Mutations in a minibinder against a putative nucleic acid binding protein

The target is a putative nucleic acid binding protein from Rhodospirillales, or possibly one domain of it. Its site spans helices and loops, with hydrophobic side chains lying near several basic ones. The binder has 63 residues. All structures and binding effects described here are computed predictions, not measurements.

Target sequence: MRLVIDCNIFISAALTPAGTCRLALAEAVKNHEILLSEEILEEYREVANRKKFVAIRDRIHVLIEEVALRATFASAVSSGEIPGISDEDDAVYVIVAVNEGADAIVTGNTRHFTAPSYGSALVVSAREFLDMVGG

Starting binder: GPSLEERFADIRSKLTPPKKKQPDRNYAYLKKAVEAGDEELRKAYEAIIESLADGDDEDYFPD

Modelled complex:
């Protein structure tokens, strides 16, 4: 599958090393194409550097850099407006997903996205992603 | 100072009913980190639990 990954997946994977989000990252890296942009990567790094995560910051960055090493980089330049996005930081995920024809946006919190899909991309939890791929 | 259980109960008592399930999950993970001796996870879970009192209700522990 062609995937866009929300930043909270990395936070959750670091907090629960044997949890569903960590398994989803491992599956995505091994068997799928991860779509990234410089704007998404900047968001990942900004979130990882927040004060409340200082105790696990290095663990979070290791996961981010593992994904960035394997990712397909795309532009987040919008070809049009994306309605229903209240936060510009969330818009960068949807822009890449629509522009690149992603199959899914994988998120730890599906309520961050106002629609169940954007173009071809389904908004799914880590558990839903793993269920879709037989994991 | 106050025990871990006392600090958690204080935070939980100040939350509205829809948010109470989230701190219970967070506290369960905190206990597991303490039992495992993982100081980094313990500190991270404590910081996340304390952030609930500041109105940050992001859920980092999905099913």

The binder initially meets the target mainly through its third helix and C-terminal loop. Each variant is made from and compared with the best design so far, and its mutations are carried forward only where stated.

1. Per the model, mutating proline 23 to alanine probably enhances recognition of the target. Neither residue makes a steady target contact from this position in the binder's second helix. Proline lacks the amide hydrogen used in helical hydrogen bonds, so alanine may help by stabilizing the fold. Ala23 is carried forward.

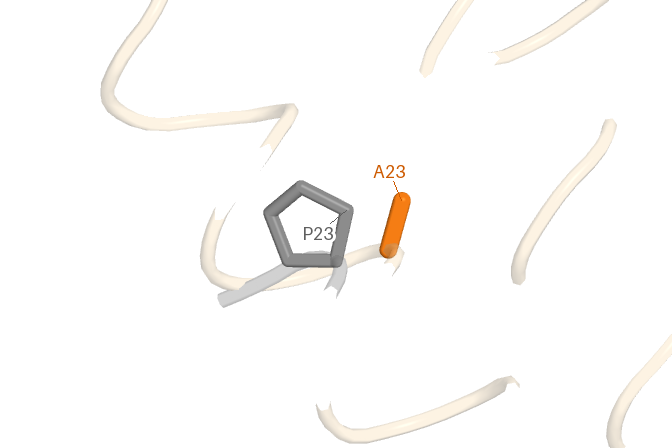
Proline 23 to alanine, with the old side chain gray, the new one orange and no target residue (blue in the close-ups) near enough to be drawn. Dashes in these pictures mark polar contacts in a single prediction; the text follows the consensus of the predictions, so the two can differ.

2. With aspartate 38 to glutamate, alanine 44 to leucine and aspartate 59 to phenylalanine, the binder is predicted to bind more loosely. In the third helix, Leu44 keeps alanine's contact with target Ile56 and adds Leu15 and Ala55, while loop residue Phe59 gains target Lys52 and Phe53. However, the pose shifts: binder positions 38 and 40 lose their salt bridges to target Arg59, and binder Leu41 leaves target Leu15. The added bulk may displace existing packing.

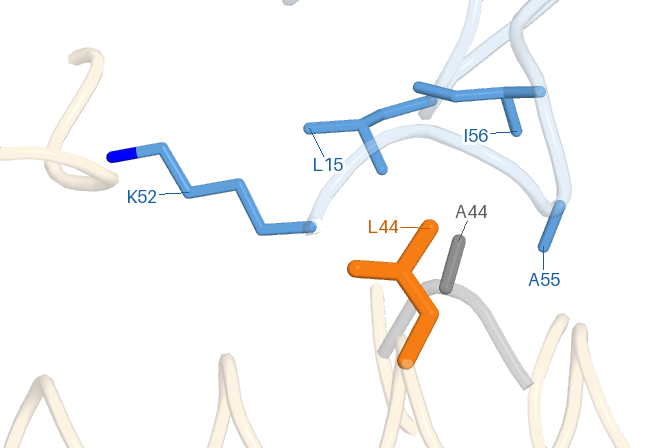
Alanine 44 to leucine, with target Leu15, Lys52, Ala55 and Ile56.

3. Mutating tyrosine 29 to glycine, glutamate 40 to arginine and serine 51 to glutamate seems to diminish predicted affinity. Gly29 loses the second helix's packing against target Thr16. In the third helix, Arg40 pairs with target Asp58 but puts a like charge beside Arg59, glutamate's former partner. These costs may outweigh a new salt bridge from binder Glu51 to target Lys52.

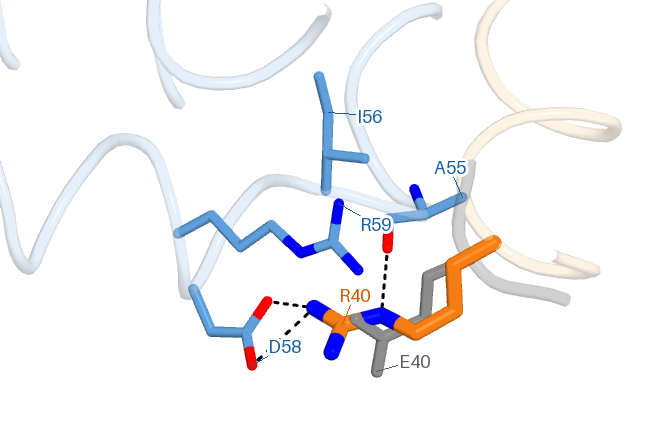
Glutamate 40 to arginine, with target Ala55, Ile56, Asp58 and Arg59.

4. Per the model, aspartate 38 to arginine, glutamate 40 to arginine and glutamate 58 to asparagine together probably impair recognition severely. The variant cannot be placed reliably on the target, so its contacts are unknown. Binder Asp38 and Glu40 both paired with target Arg59, making repulsion by the new arginines a plausible cause.

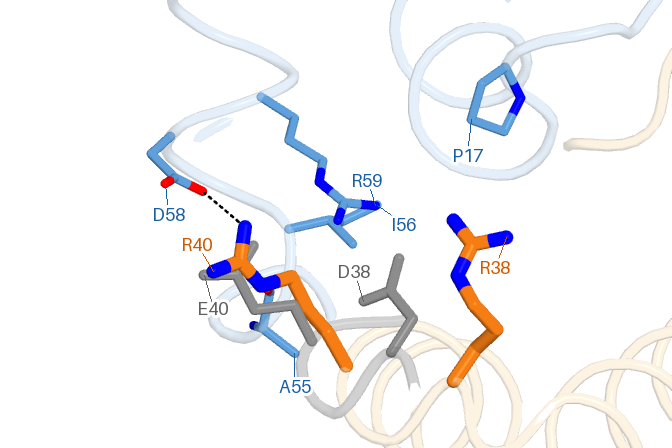
Glutamate 40 to arginine and aspartate 38 to arginine, with target Pro17, Ala55, Ile56, Asp58 and Arg59.

5. With glutamate 40 to glutamine and glutamate 58 to tyrosine, binding is expected to be looser. Gln40 trades the salt bridge with target Arg59 for hydrogen bonds to that residue and the Ala55 backbone. In the binder's terminal loop, Glu58 grazed target Asn8, whereas Tyr58 finds no steady partner. Removing negative charge near a basic surface may matter, but the two effects are not separated.

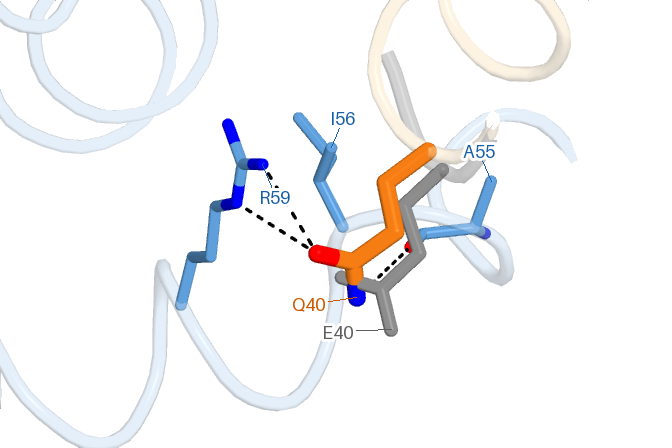
Glutamate 40 to glutamine, with target Ala55, Ile56 and Arg59.

6. Mutating glutamate 58 to asparagine alone seems to leave predicted affinity intact. The marginal contact with target Asn8 disappears, while binder Phe61 and Asp63 gain hydrogen bonds to target Ser12 and Thr20, respectively. The charge at 58 appears dispensable here, which points to the arginines in variant 4. Glu58 stays.

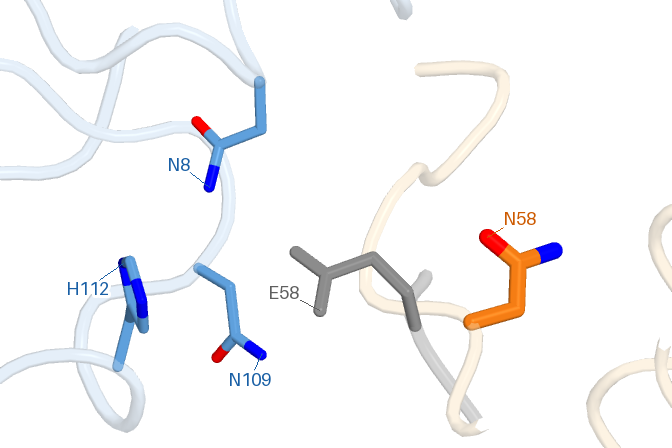
Glutamate 58 to asparagine, with target Asn8, Asn109 and His112.

7. Per the model, alanine 44 to proline with tyrosine 60 to serine probably causes a large loss of recognition. No dependable binding arrangement emerges. From the binder's terminal loop, Tyr60 lay against target Asn8, Ile11, Leu15, Lys52 and Phe53, a surface too broad for serine to cover. Proline may also distort the third helix where Ala44 met target Ile56. Either mutation could be responsible.

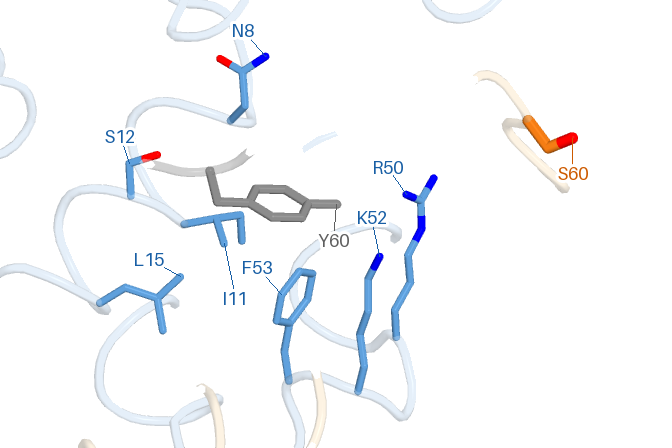
Tyrosine 60 to serine, laid onto the earlier design's pose, with target Asn8, Ile11, Ser12, Leu15, Arg50, Lys52 and Phe53.

8. With tyrosine 45 to leucine, the binder is predicted to bind much like the best design so far. This third-helix position still rests against target Leu15 but no longer hydrogen bonds to its backbone. Hydrophobic contact thus appears sufficient. Tyr45 stays.

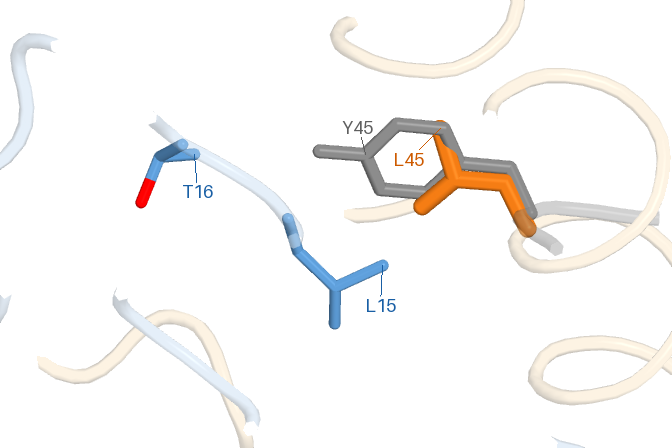
Tyrosine 45 to leucine, with target Leu15 and Thr16.

9. Mutating lysine 19 to glutamine and glutamate 40 to alanine seems to enhance predicted affinity. Position 19, in the binder's second helix, has no steady target contact before or after. Ala40 gives up the salt bridge to target Arg59 and only brushes Ala55, Ile56 and Arg59. That bridge is therefore not essential, and a small, helix-favoring residue may suit the position, although Gln19 could supply the gain. Both mutations are carried forward.

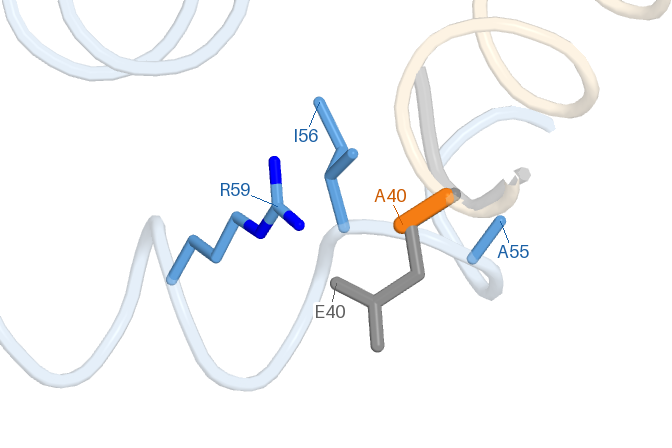
Glutamate 40 to alanine, with target Ala55, Ile56 and Arg59.

10. Per the model, arginine 7 to lysine probably leaves recognition intact. The exchange preserves a positive charge in the binder's first helix, away from the interface. Binder Asp63 gains a salt bridge to target Arg127 without evident benefit, and the mutation is set aside.

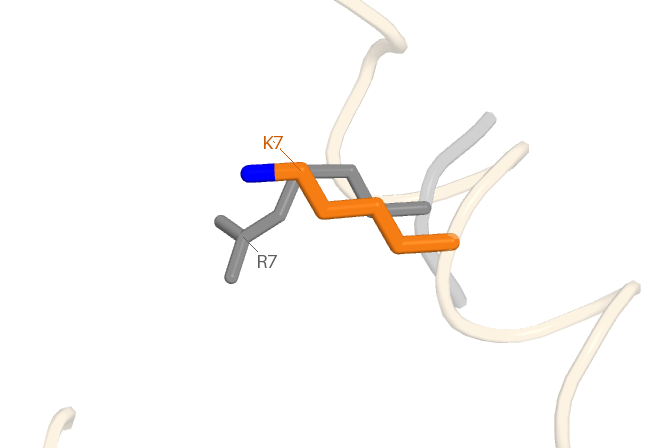
Arginine 7 to lysine, with no target residue close enough to be drawn.

11. With leucine 41 to histidine, glutamate 58 to aspartate and tyrosine 60 to phenylalanine, predicted binding is far looser. In the third helix, His41 still touches target Leu15 and adds backbone hydrogen bonds to target Ala14 and Leu15. Binder Asp58 abandons target His112 for Arg50 and Lys52. Phe60 loses target Leu15 and the hydrogen bond to Lys52, and binder Phe61 leaves target Thr16. The new polar contacts may be poor compensation for disturbed hydrophobic packing.

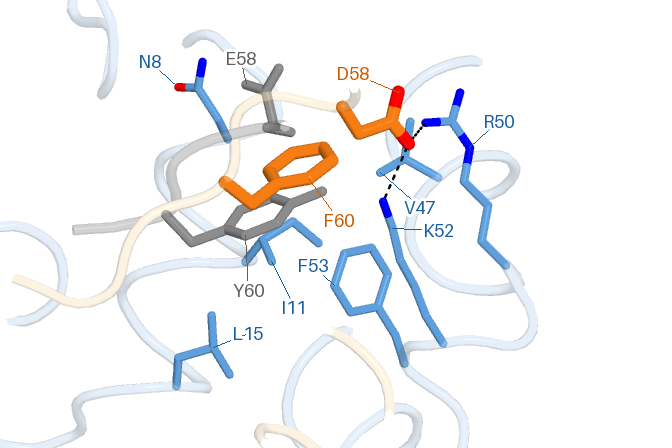
Tyrosine 60 to phenylalanine and glutamate 58 to aspartate, with target Asn8, Ile11, Leu15, Val47, Arg50, Lys52 and Phe53.

12. Mutating arginine 7 to lysine, aspartate 10 to glutamate and asparagine 26 to alanine seems to raise predicted affinity. These positions in the first two helices make no steady target contact, and binder Ile48 actually loses target Phe53. Since Lys7 alone was neutral, the gain may come from glutamate and alanine favoring helices more than the residues they replace. All three are carried forward.

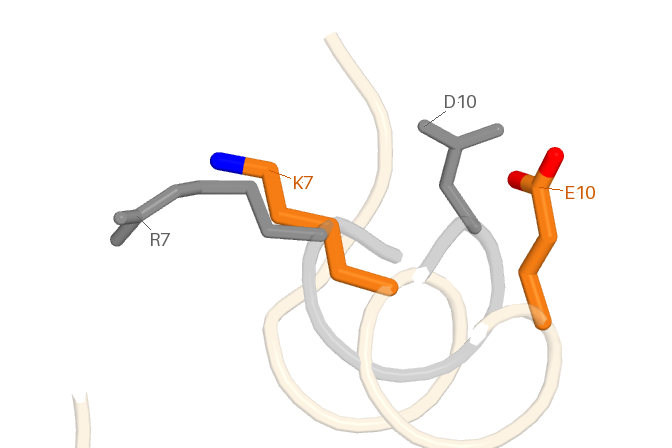
Arginine 7 to lysine and aspartate 10 to glutamate, with no target residue close enough to be drawn.

13. Per the model, proline 2 to lysine, threonine 16 to serine and lysine 43 to glutamate probably impair recognition greatly. Binder loop positions 2 and 16 remain off the interface. In the third helix, Lys43 packed against target Ala55, which Glu43 scarcely reaches, while binder Ile48 regains target Phe53. These small contact changes do not explain so large an effect.

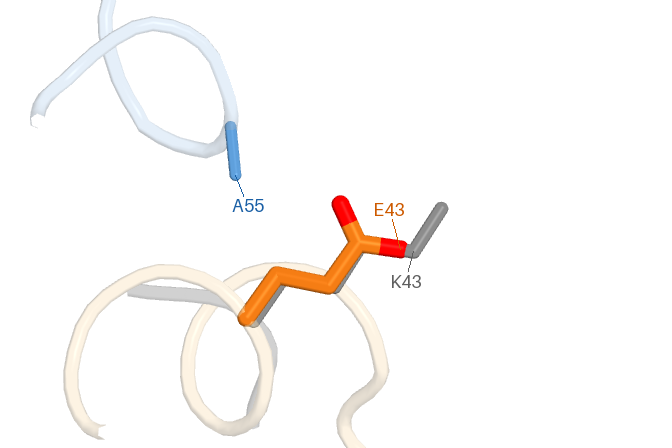
Lysine 43 to glutamate, with target Ala55.

14. With lysine 43 to tyrosine, alanine 47 to lysine and aspartate 56 to glutamate, the modelled binding is looser. Tyr43 keeps target Ala55 and adds Val54, and loop residue Glu56 preserves the salt bridge to target Lys52. Binder Lys47, in the third helix, presses against Lys52 where alanine only grazed it, and binder Tyr60 loses its hydrogen bond to the same residue. Crowding two positive side chains may be the cost.

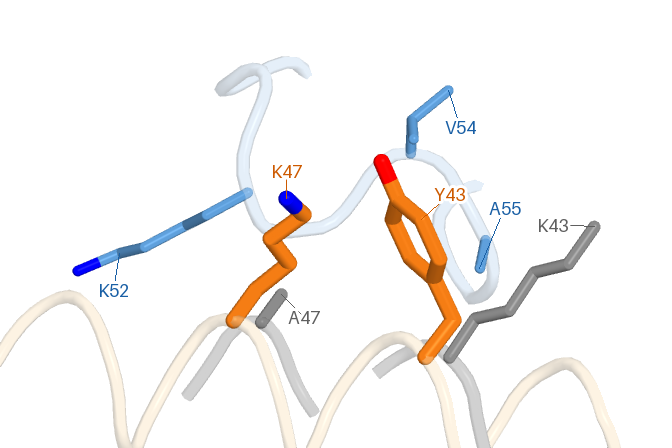
Lysine 43 to tyrosine and alanine 47 to lysine, with target Lys52, Val54 and Ala55.

15. Mutating lysine 14 to glutamine, glutamine 22 to isoleucine and arginine 25 to lysine seems to improve predicted affinity. All lie in the binder's first two helices, without steady target contacts before or after. Binder Ile48 again meets target Phe53, but it also did so in variants 13 and 14, so the contacts leave the gain unexplained. All three are carried forward.

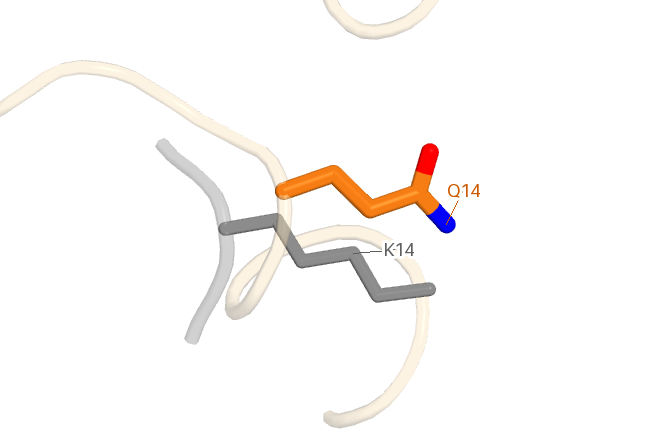
Lysine 14 to glutamine, with no target residue close enough to be drawn.

16. Per the model, lysine 43 to tyrosine alone probably leaves recognition about the same. Tyrosine touches target Ala55 more lightly than lysine does, suggesting that this contact contributes little. It also points to positions 47 and 56 in variant 14, although the background has since changed. Lys43 stays.

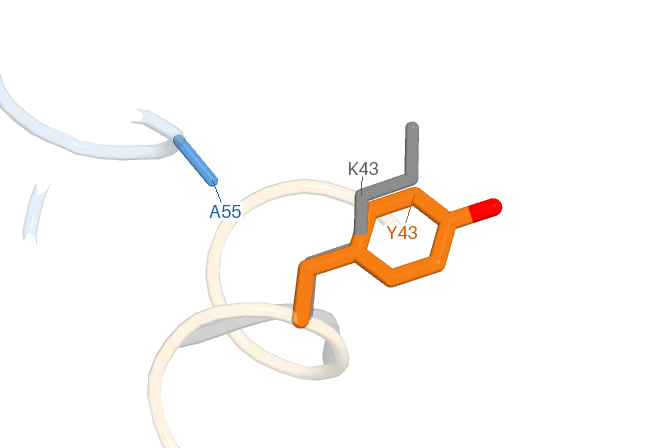
Lysine 43 to tyrosine, with target Ala55.

17. With leucine 41 to histidine, alanine 47 to tryptophan and proline 62 to phenylalanine, the binder is expected to bind far more loosely. His41 keeps target Leu15 and hydrogen bonds to Arg59 and the Ala14 backbone. Trp47 extends from target Lys52 to Lys51, and loop residue Phe62 packs against target Asn8, Ser12, Cys21 and Gly108, where proline made only light contact. Meanwhile, binder Ile48 loses target Phe53, and binder Glu58 loses target Asn8 and His112. Histidine may suit the Leu15 patch poorly, as in variant 11, but the larger rings could equally disturb the fit.

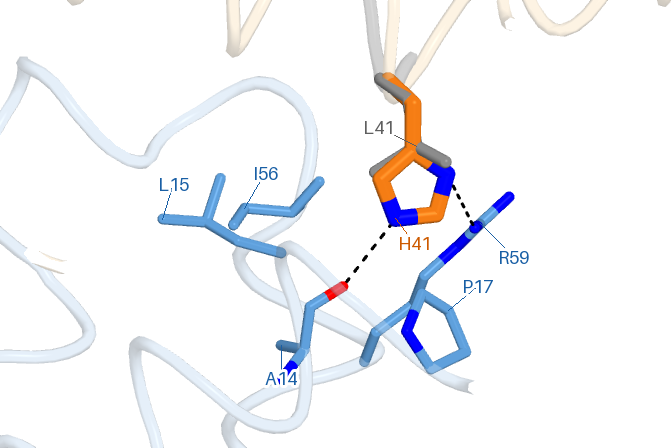
Leucine 41 to histidine, with target Ala14, Leu15, Pro17, Ile56 and Arg59.

The best design overall is variant 15, which carries Lys7, Glu10, Gln14, Gln19, Ile22, Ala23, Lys25, Ala26 and Ala40. It is predicted to bind far better than the starting design, with a confidently modelled interface.

Final binder: GPSLEEKFAEIRSQLTPPQKKIADKAYAYLKKAVEAGDEALRKAYEAIIESLADGDDEDYFPD

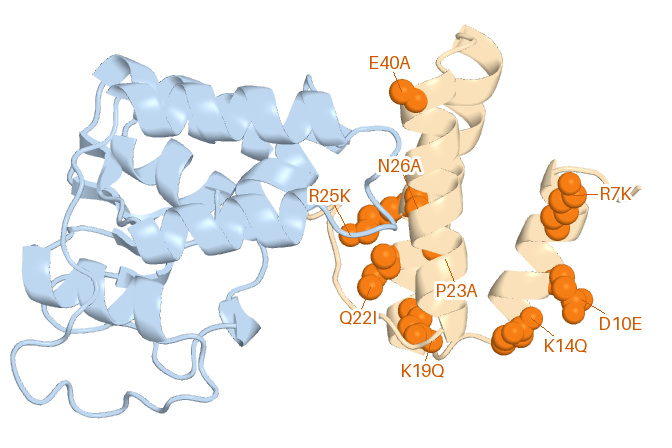
The final complex, with the target pale blue, the binder pale orange and side chains that differ from the start shown as orange spheres.

The predictions favor a hydrophobic cluster around target Leu15, formed by binder Leu41, Tyr45, Ile48, Tyr60 and Phe61. Tyr60 also reaches target Ile11 and Phe53, Ile48 meets Phe53, and Tyr29 and Phe61 cover Thr16. Leucine can serve at 45, whereas the best designs keep tyrosine at 60. Small residues appear to suit positions 40, 44 and 47, near target Ala55, Ile56 and Lys52. At the edge, binder Asp56 pairs with target Lys52, Glu58 hydrogen bonds to Asn8 and His112, and Asp63 to Thr20, although asparagine is tolerated at 58.

The predictions disfavor positive charge beside target Arg59 or Lys52, bulk or proline at 44, bulk at 47, histidine at 41 and a small residue at 60, though each was tested only alongside other mutations. Extra contacts alone do not ensure a predicted gain. Apart from Ala40, every retained mutation lies off the interface, so the favored approach is to preserve the hydrophobic cluster while refining the helices that support it.